Client: The target is an ArsR family transcriptional regulator from the Stenosarchaea group, possibly just one domain of it: MNEFNYEKLEKLPPSAKLVFKTLEAKGQMTQKDIIRETILPSRTVRYAINRLKEEKILMERFYFIDSRQSLYEIKKPSNQILAV

The starting nanobody is: QVQLQESGGGLVQAGGSLRLSCAKSGRTSGIGYMGWFRQAPGKEREFVAAIKLSSGSTNYADSVKGRFTILRDKGMNTAYLQMNSLEPEDTAVYYCAAGEINPAGYYGEDFWGQGTQVTVSS

Here is the predicted structure of the unmutated complex.
């Protein structure tokens, strides 16, 4: 369990917590996938994604199937190591 | 298993150019992209560029668009990063990446090189 993420998450609105838990359970998702799974308004999902990105909880990757979208996932513990 | 070997890093003056190379060896099945990330001291690793090996589709970080070009060879075992109009802010360790992409477009395991230093002097 990544306890650092849970401390940051505790301070975030319920929508961001729901999006986090959805990604934790499902893995990689586009914004459209997140909207479908959470049944939140799209504006609310965009806000939640932005809040999670600000706290560096979320990683955004290119979605090569449709470059107009991104894939989102929870950052892995290995991505927290900055040594070379 | 996939191994990546970067080369081409070094010291260059601002405004100059460098070309990085990354040779991939080992498994080829399931490897759908190659790309470049960079990490400056005290900062998080950030995306620079990626290319989908089958289609040649590319994507770039906004900070490098128009200055950097990612290329692949015909054999799809080597990726290049042509870096033009280099700025001191481009100073970082550059890591080659390669990774799995399934038919639905989701990422699997990623593989990383050891990194090559690029230093841009003012």
């Amino acid at each position: 369990m990544n306890e650092f993420n849970y401390e940051k998450l505790e301070k975030l609105p319920p929508s961001a917590k729901l999006v986090f838990k959805t990604l934790e359970a499902k893995g990689q998702m586009t914004q459209k996938d997140i909207i479908r799974e959470t049944i939140l308004p799209s504006r609310t999902v965009r806000y939640a994604i932005n809040r999670l990105k600000e706290e560096k909880i979320l990683m955004e990757r290119f979605y090569f199937i449709d470059s107009r979208q991104s894939l989102y996932e929870i950052k892995k513990p290995s991505n927290q190591i900055l040594a070379v | 298993q996939v191994q990546l070997q970067e080369s081409g890093g070094g010291l260059v003056q601002a405004g100059g150019s460098l070309r990085l190379s990354c040779a991939k060896s080992g498994r080829t099945s399931g490897i759908g992209y190659m790309g470049w990330f960079r990490q400056a001291p005290g900062k998080e690793r950030e995306f620079v560029a990626a290319i989908k090996l089958s289609s040649g589709s590319t994507n770039y970080a906004d900070s490098v668009k128009g200055r950097f070009t990612i290329l692949r060879d015909k054999g799809m075992n080597t990726a290049y990063l042509q870096m033009n109009s280099l700025e001191p802010e481009d100073t970082a360790v550059y890591y080659c990446a390669a990774g799995e992409i399934n038919p639905a477009g989701y990422y699997g395991e990623d593989f990383w090189g050891q990194g090559t230093q690029v230093t841009v002097s003012s």

Consultant: Every structure and binding outcome here is predicted by computation rather than measured.

Client: Numbering sequentially along each chain, what does Y33R in the binder's CDR1 do?

Consultant: The modelled interaction gets much weaker. Binder Tyr33 hydrogen-bonds to target Arg61 and rests against target Phe64, whereas the mutant has no reliable placement. Arginine probably suits this spot poorly because it removes the ring and brings a positive charge toward another.

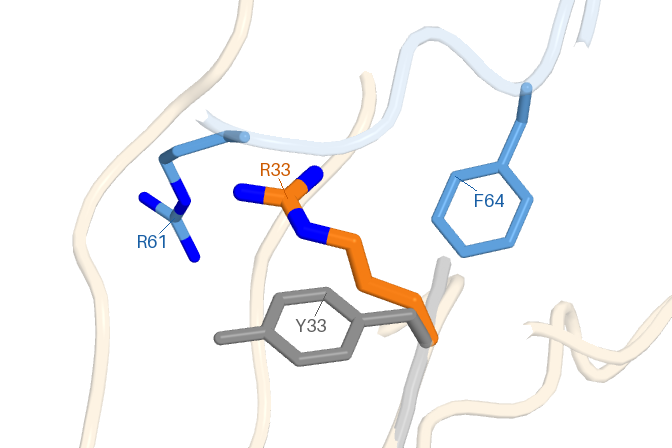
Y33R is overlaid on the parent pose near target Arg61 and Phe64, with the old side chain gray, the new one orange and target residues blue. Dashes in these pictures mark polar contacts in a single prediction; only those that persist from model to model count as bonds in the text.

Client: What about D110Y, in CDR3?

Consultant: It greatly weakens the modelled interaction. Binder Asp110 forms a salt bridge with target Arg61, which a neutral tyrosine cannot do, and the complex becomes uncertain. Either the lost charge or the added bulk could be responsible.

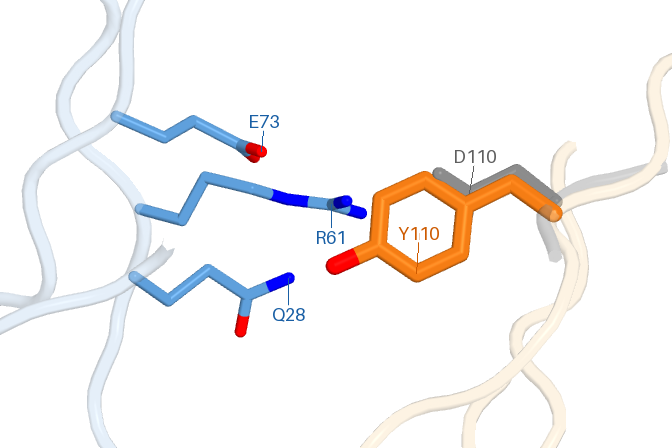
D110Y is overlaid on the parent pose with target Gln28, Arg61 and Glu73.

Client: And K52I, in CDR2?

Consultant: The modelled interaction is far weaker. Binder Lys52 lies against target Phe64. Isoleucine might seem a natural partner for that ring, yet no dependable binding arrangement emerges, and the contacts don't say why.

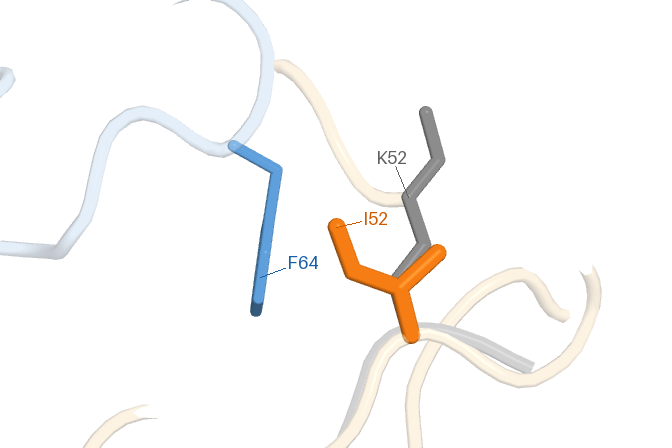
K52I is overlaid on the parent pose beside target Phe64.

Client: How does D110A fare?

Consultant: Here the modelled interaction weakens sharply, with no settled position for the binder. Alanine gives up the salt bridge to target Arg61 without adding bulk. Since small and large neutral replacements both suffer, I infer that the carboxylate itself matters.

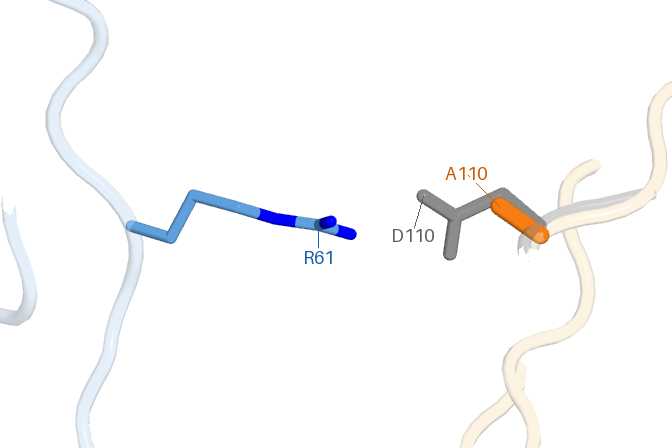
D110A is overlaid on the parent pose beside target Arg61.

Client: What happens with I101F, in CDR3?

Consultant: A much weaker modelled interaction results. Binder Ile101 touches target Phe64, and although aromatic rings can pair well, this mutant cannot be placed with confidence. The site may lack room for a larger, flat side chain.

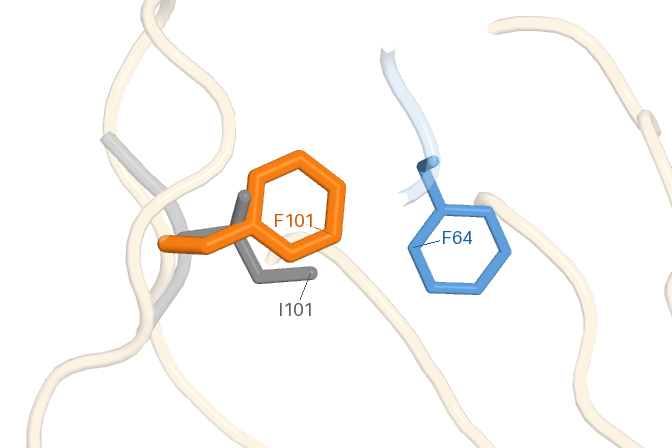
I101F is shown with target Phe64.

Client: And I101R at the same position?

Consultant: That makes the modelled interaction far weaker too, leaving the arrangement unresolved. A long, charged side chain replaces the compact hydrocarbon against target Phe64. Both replacements are larger than isoleucine, so size and shape plausibly count here.

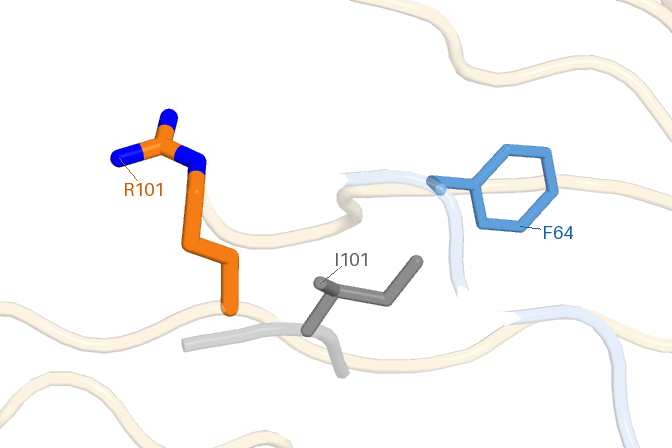
I101R is overlaid on the parent pose next to target Phe64.

Client: What does Y107S do, further along CDR3?

Consultant: The modelled interaction loses a great deal of strength. Binder Tyr107 nestles against target Arg61, Phe62, Phe64 and Leu71, hydrogen-bonds to the Phe62 backbone, and uses its own backbone to bond with target Gln28. The mutant has no trustworthy fit, probably because serine is too short to fill that space.

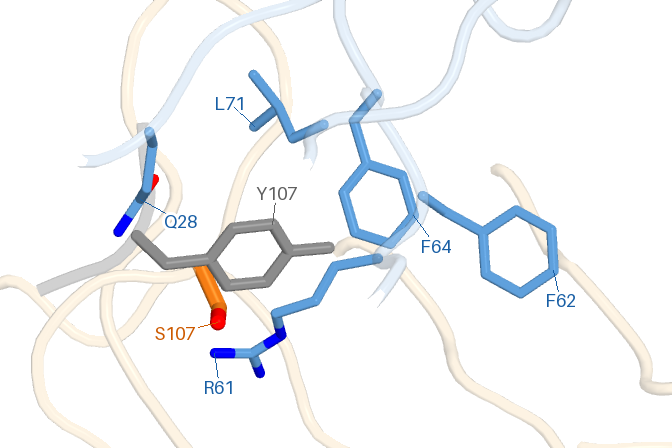
Y107S is overlaid on the parent pose among target Gln28, Arg61, Phe62, Phe64 and Leu71.

Client: How about N59G, in CDR2?

Consultant: The modelled interaction gets stronger, and this mutant becomes the parent sequence. Binder Asn59 sits against target Phe62, while glycine only grazes Phe62 and Phe64. Elsewhere, binder Phe37 now meets target Met59, and binder Ala50 and Ser57 reach target Phe64. In exchange, binder Tyr33 and Tyr107 leave Phe64, and binder Ala104 loses a backbone hydrogen bond to target Tyr63. Removing a polar side chain may let the surfaces settle together differently.

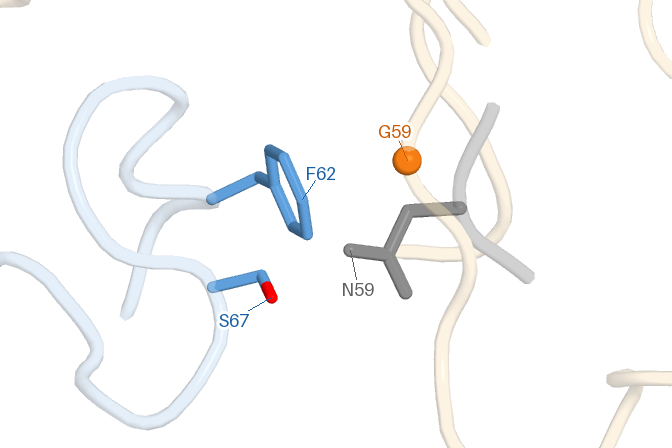
N59G is shown with target Phe62 and Ser67.

Client: With Gly59 in place, what does K52P do?

Consultant: The modelled interaction holds about steady, so the parent sequence stays. Proline touches target Phe64, as lysine does. Binder Tyr33 returns to Phe64, binder Ser57 makes a backbone-to-backbone hydrogen bond with it, and binder Ala104 regains its bond to target Tyr63. However, binder Phe37 leaves target Met59, and binder Glu44 loses both its contact with target Lys56 and its salt bridge to target Lys75. These shifts seem to cancel.

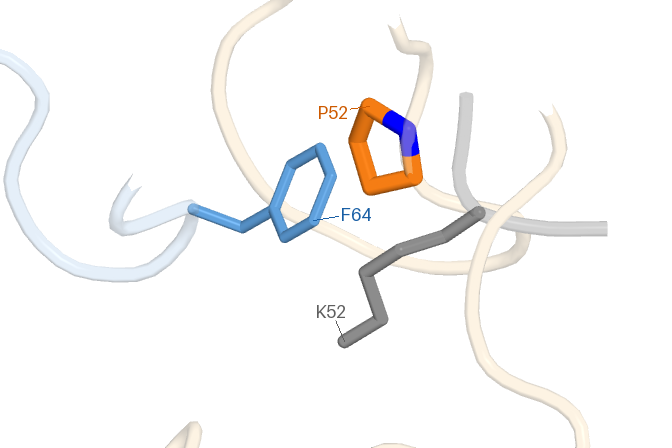
K52P is shown beside target Phe64.

Client: What does D110Y do on this parent sequence?

Consultant: Once more the modelled interaction is much weaker. Tyrosine removes the salt bridge to target Arg61, and the binder's placement becomes doubtful. The interface with Gly59 apparently still depends on that charge pair.

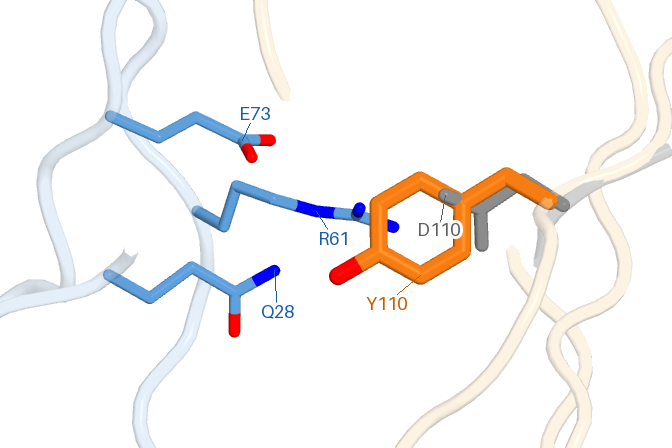
D110Y is overlaid on the Gly59 parent pose with target Gln28, Arg61 and Glu73.

Client: And Y33D?

Consultant: It leaves the modelled interaction far weaker. Binder Tyr33 hydrogen-bonds to target Arg61 in the parent, and although aspartate could in principle attract that arginine, no convincing complex forms. With both positive and negative replacements faring poorly, tyrosine's reach and shape seem more important than charge.

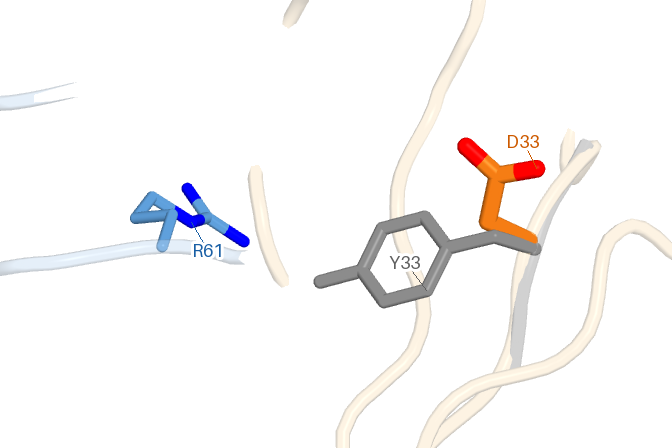
Y33D is overlaid on the parent pose near target Arg61.

Client: What comes of Y107F?

Consultant: The modelled interaction gets weaker. Phenylalanine keeps the backbone bond to target Gln28 and the contacts with target Arg61 and Leu71, and it picks up target Phe64. It loses both the contact with target Phe62 and the hydrogen bond to that residue's backbone. The only chemical difference is the hydroxyl, which probably anchors the ring.

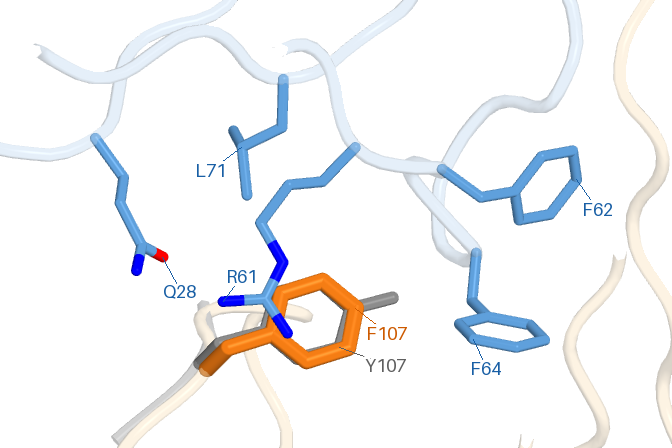
Y107F is shown among target Gln28, Arg61, Phe62, Phe64 and Leu71.

Client: And Y107S on the current parent sequence?

Consultant: The modelled interaction weakens drastically, and the arrangement is again uncertain. Serine has a hydroxyl but no ring to cover target Arg61, Phe62 and Leu71 or to carry that hydroxyl to the Phe62 backbone. Taken with Y107F, this suggests that both parts of tyrosine contribute.

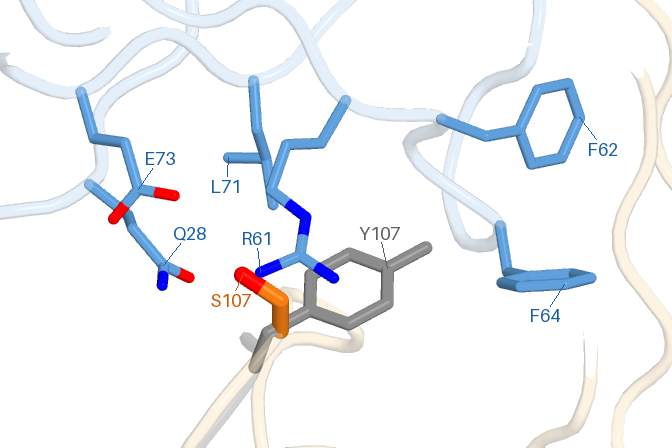
Y107S is overlaid on the Gly59 parent pose with target Gln28, Arg61, Phe62, Phe64, Leu71 and Glu73.

Client: What about A104S, in CDR3?

Consultant: There is essentially no change in the modelled interaction, and the parent sequence keeps alanine. Either residue only brushes target Tyr63 and Ile65, so the added hydroxyl seems to find little to do.

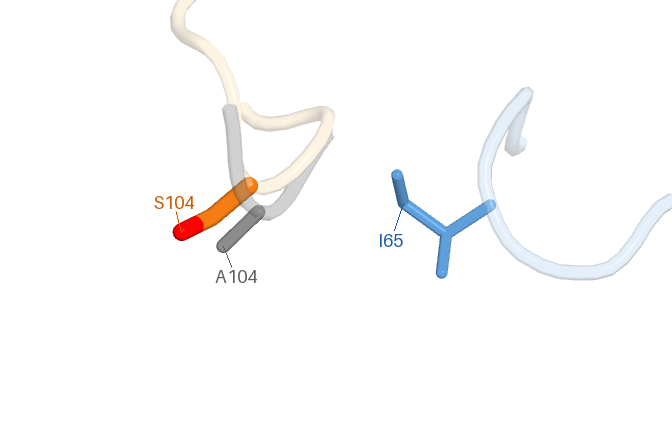
A104S is shown near target Ile65.

Client: How does A50I, in CDR2, turn out?

Consultant: This replacement strengthens the modelled interaction and joins Gly59 in the parent sequence. Binder Ala50 touches only target Phe64, whereas isoleucine spans Phe62 and Phe64. The larger hydrophobic side chain probably fills space beside those rings. Binder Asp110 also ends up near target Glu73, a potentially repulsive pairing that doesn't erase the gain.

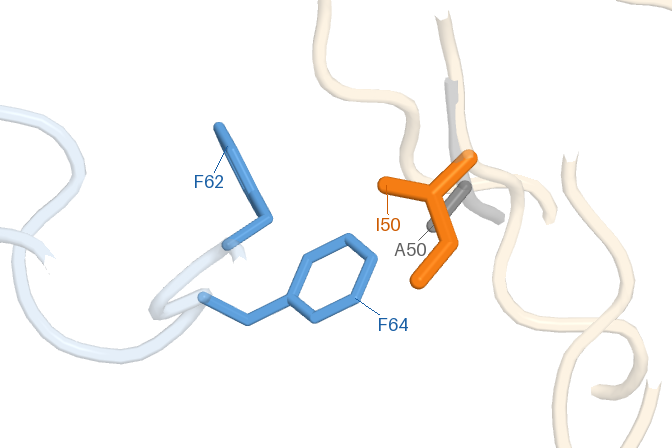
A50I is shown with target Phe62 and Phe64.

Client: What does S57T do in the same loop?

Consultant: The modelled interaction is about as strong as before, so serine remains. Both side chains lie against target Phe64, and threonine's extra methyl group brings no new partner.

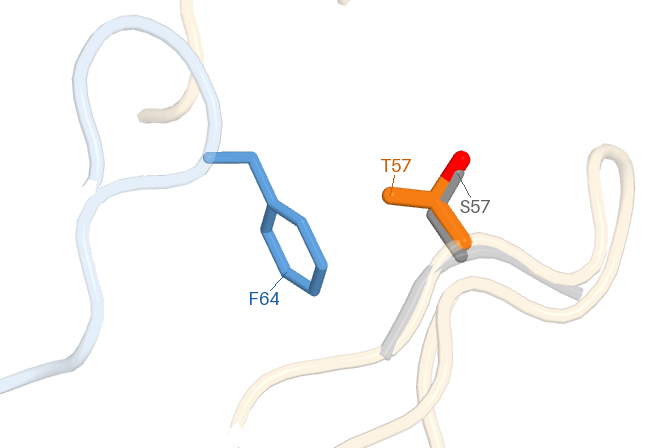
S57T is shown next to target Phe64.

Client: And K52Y?

Consultant: It makes the modelled interaction weaker and is not kept. Tyrosine still touches target Phe64, but binder Trp112 loses its contact with target Met59, even as binder Asp110 moves clear of target Glu73. The bulky ring may shift the binder. With proline tolerated and isoleucine not, albeit on different parent sequences, simply touching Phe64 doesn't explain this position's preferences.

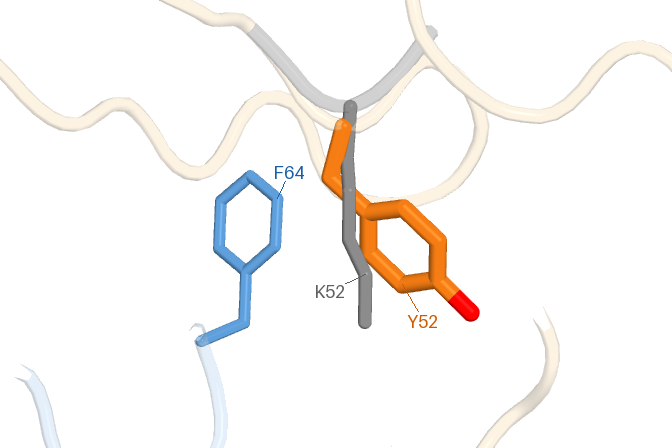
K52Y is shown beside target Phe64.

Client: Which design is best overall?

Consultant: The one carrying N59G and A50I. Its modelled interaction is far stronger than the starting nanobody's, and its interface is confidently predicted. Its sequence is: QVQLQESGGGLVQAGGSLRLSCAKSGRTSGIGYMGWFRQAPGKEREFVAIIKLSSGSTGYADSVKGRFTILRDKGMNTAYLQMNSLEPEDTAVYYCAAGEINPAGYYGEDFWGQGTQVTVSS

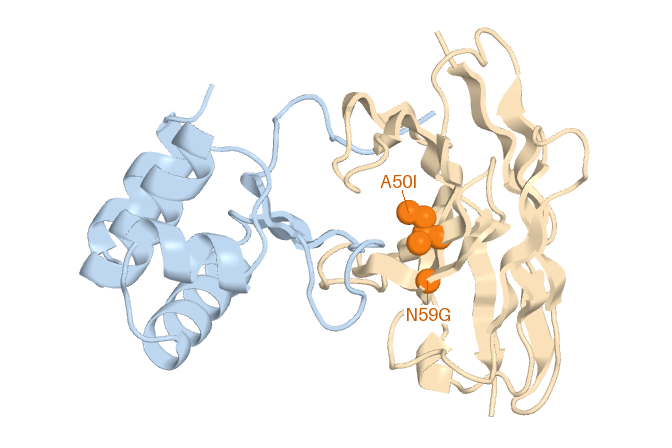
The whole final complex is shown with the target pale blue, the binder pale orange and side chains that differ from the start as orange spheres.

Client: So what does this target want from a binder?

Consultant: The predictions favor polar partners around target Arg61 and closely fitted hydrophobic ones around target Phe62 and Phe64. On the binder, that means Asp110 for the salt bridge, Tyr33 for the hydrogen bond to Arg61, and Tyr107 for both its ring and its hydroxyl. Beside the target's phenylalanines, they favor isoleucine at binder positions 50 and 101, with glycine at 59.

Binder Phe37 and Trp112 also meet target Met59, binder Phe47 meets target Phe62, binder Tyr106 meets target Leu71, and binder Glu44 pairs with target Lys75, though no mutant tests these directly. Binder positions 57 and 104 accept the small changes tried, and 52 accepts lysine or proline.

The predictions argue against neutralizing binder Asp110, putting a charge at 33, trimming Tyr107, enlarging Ile101, or placing isoleucine or tyrosine at 52.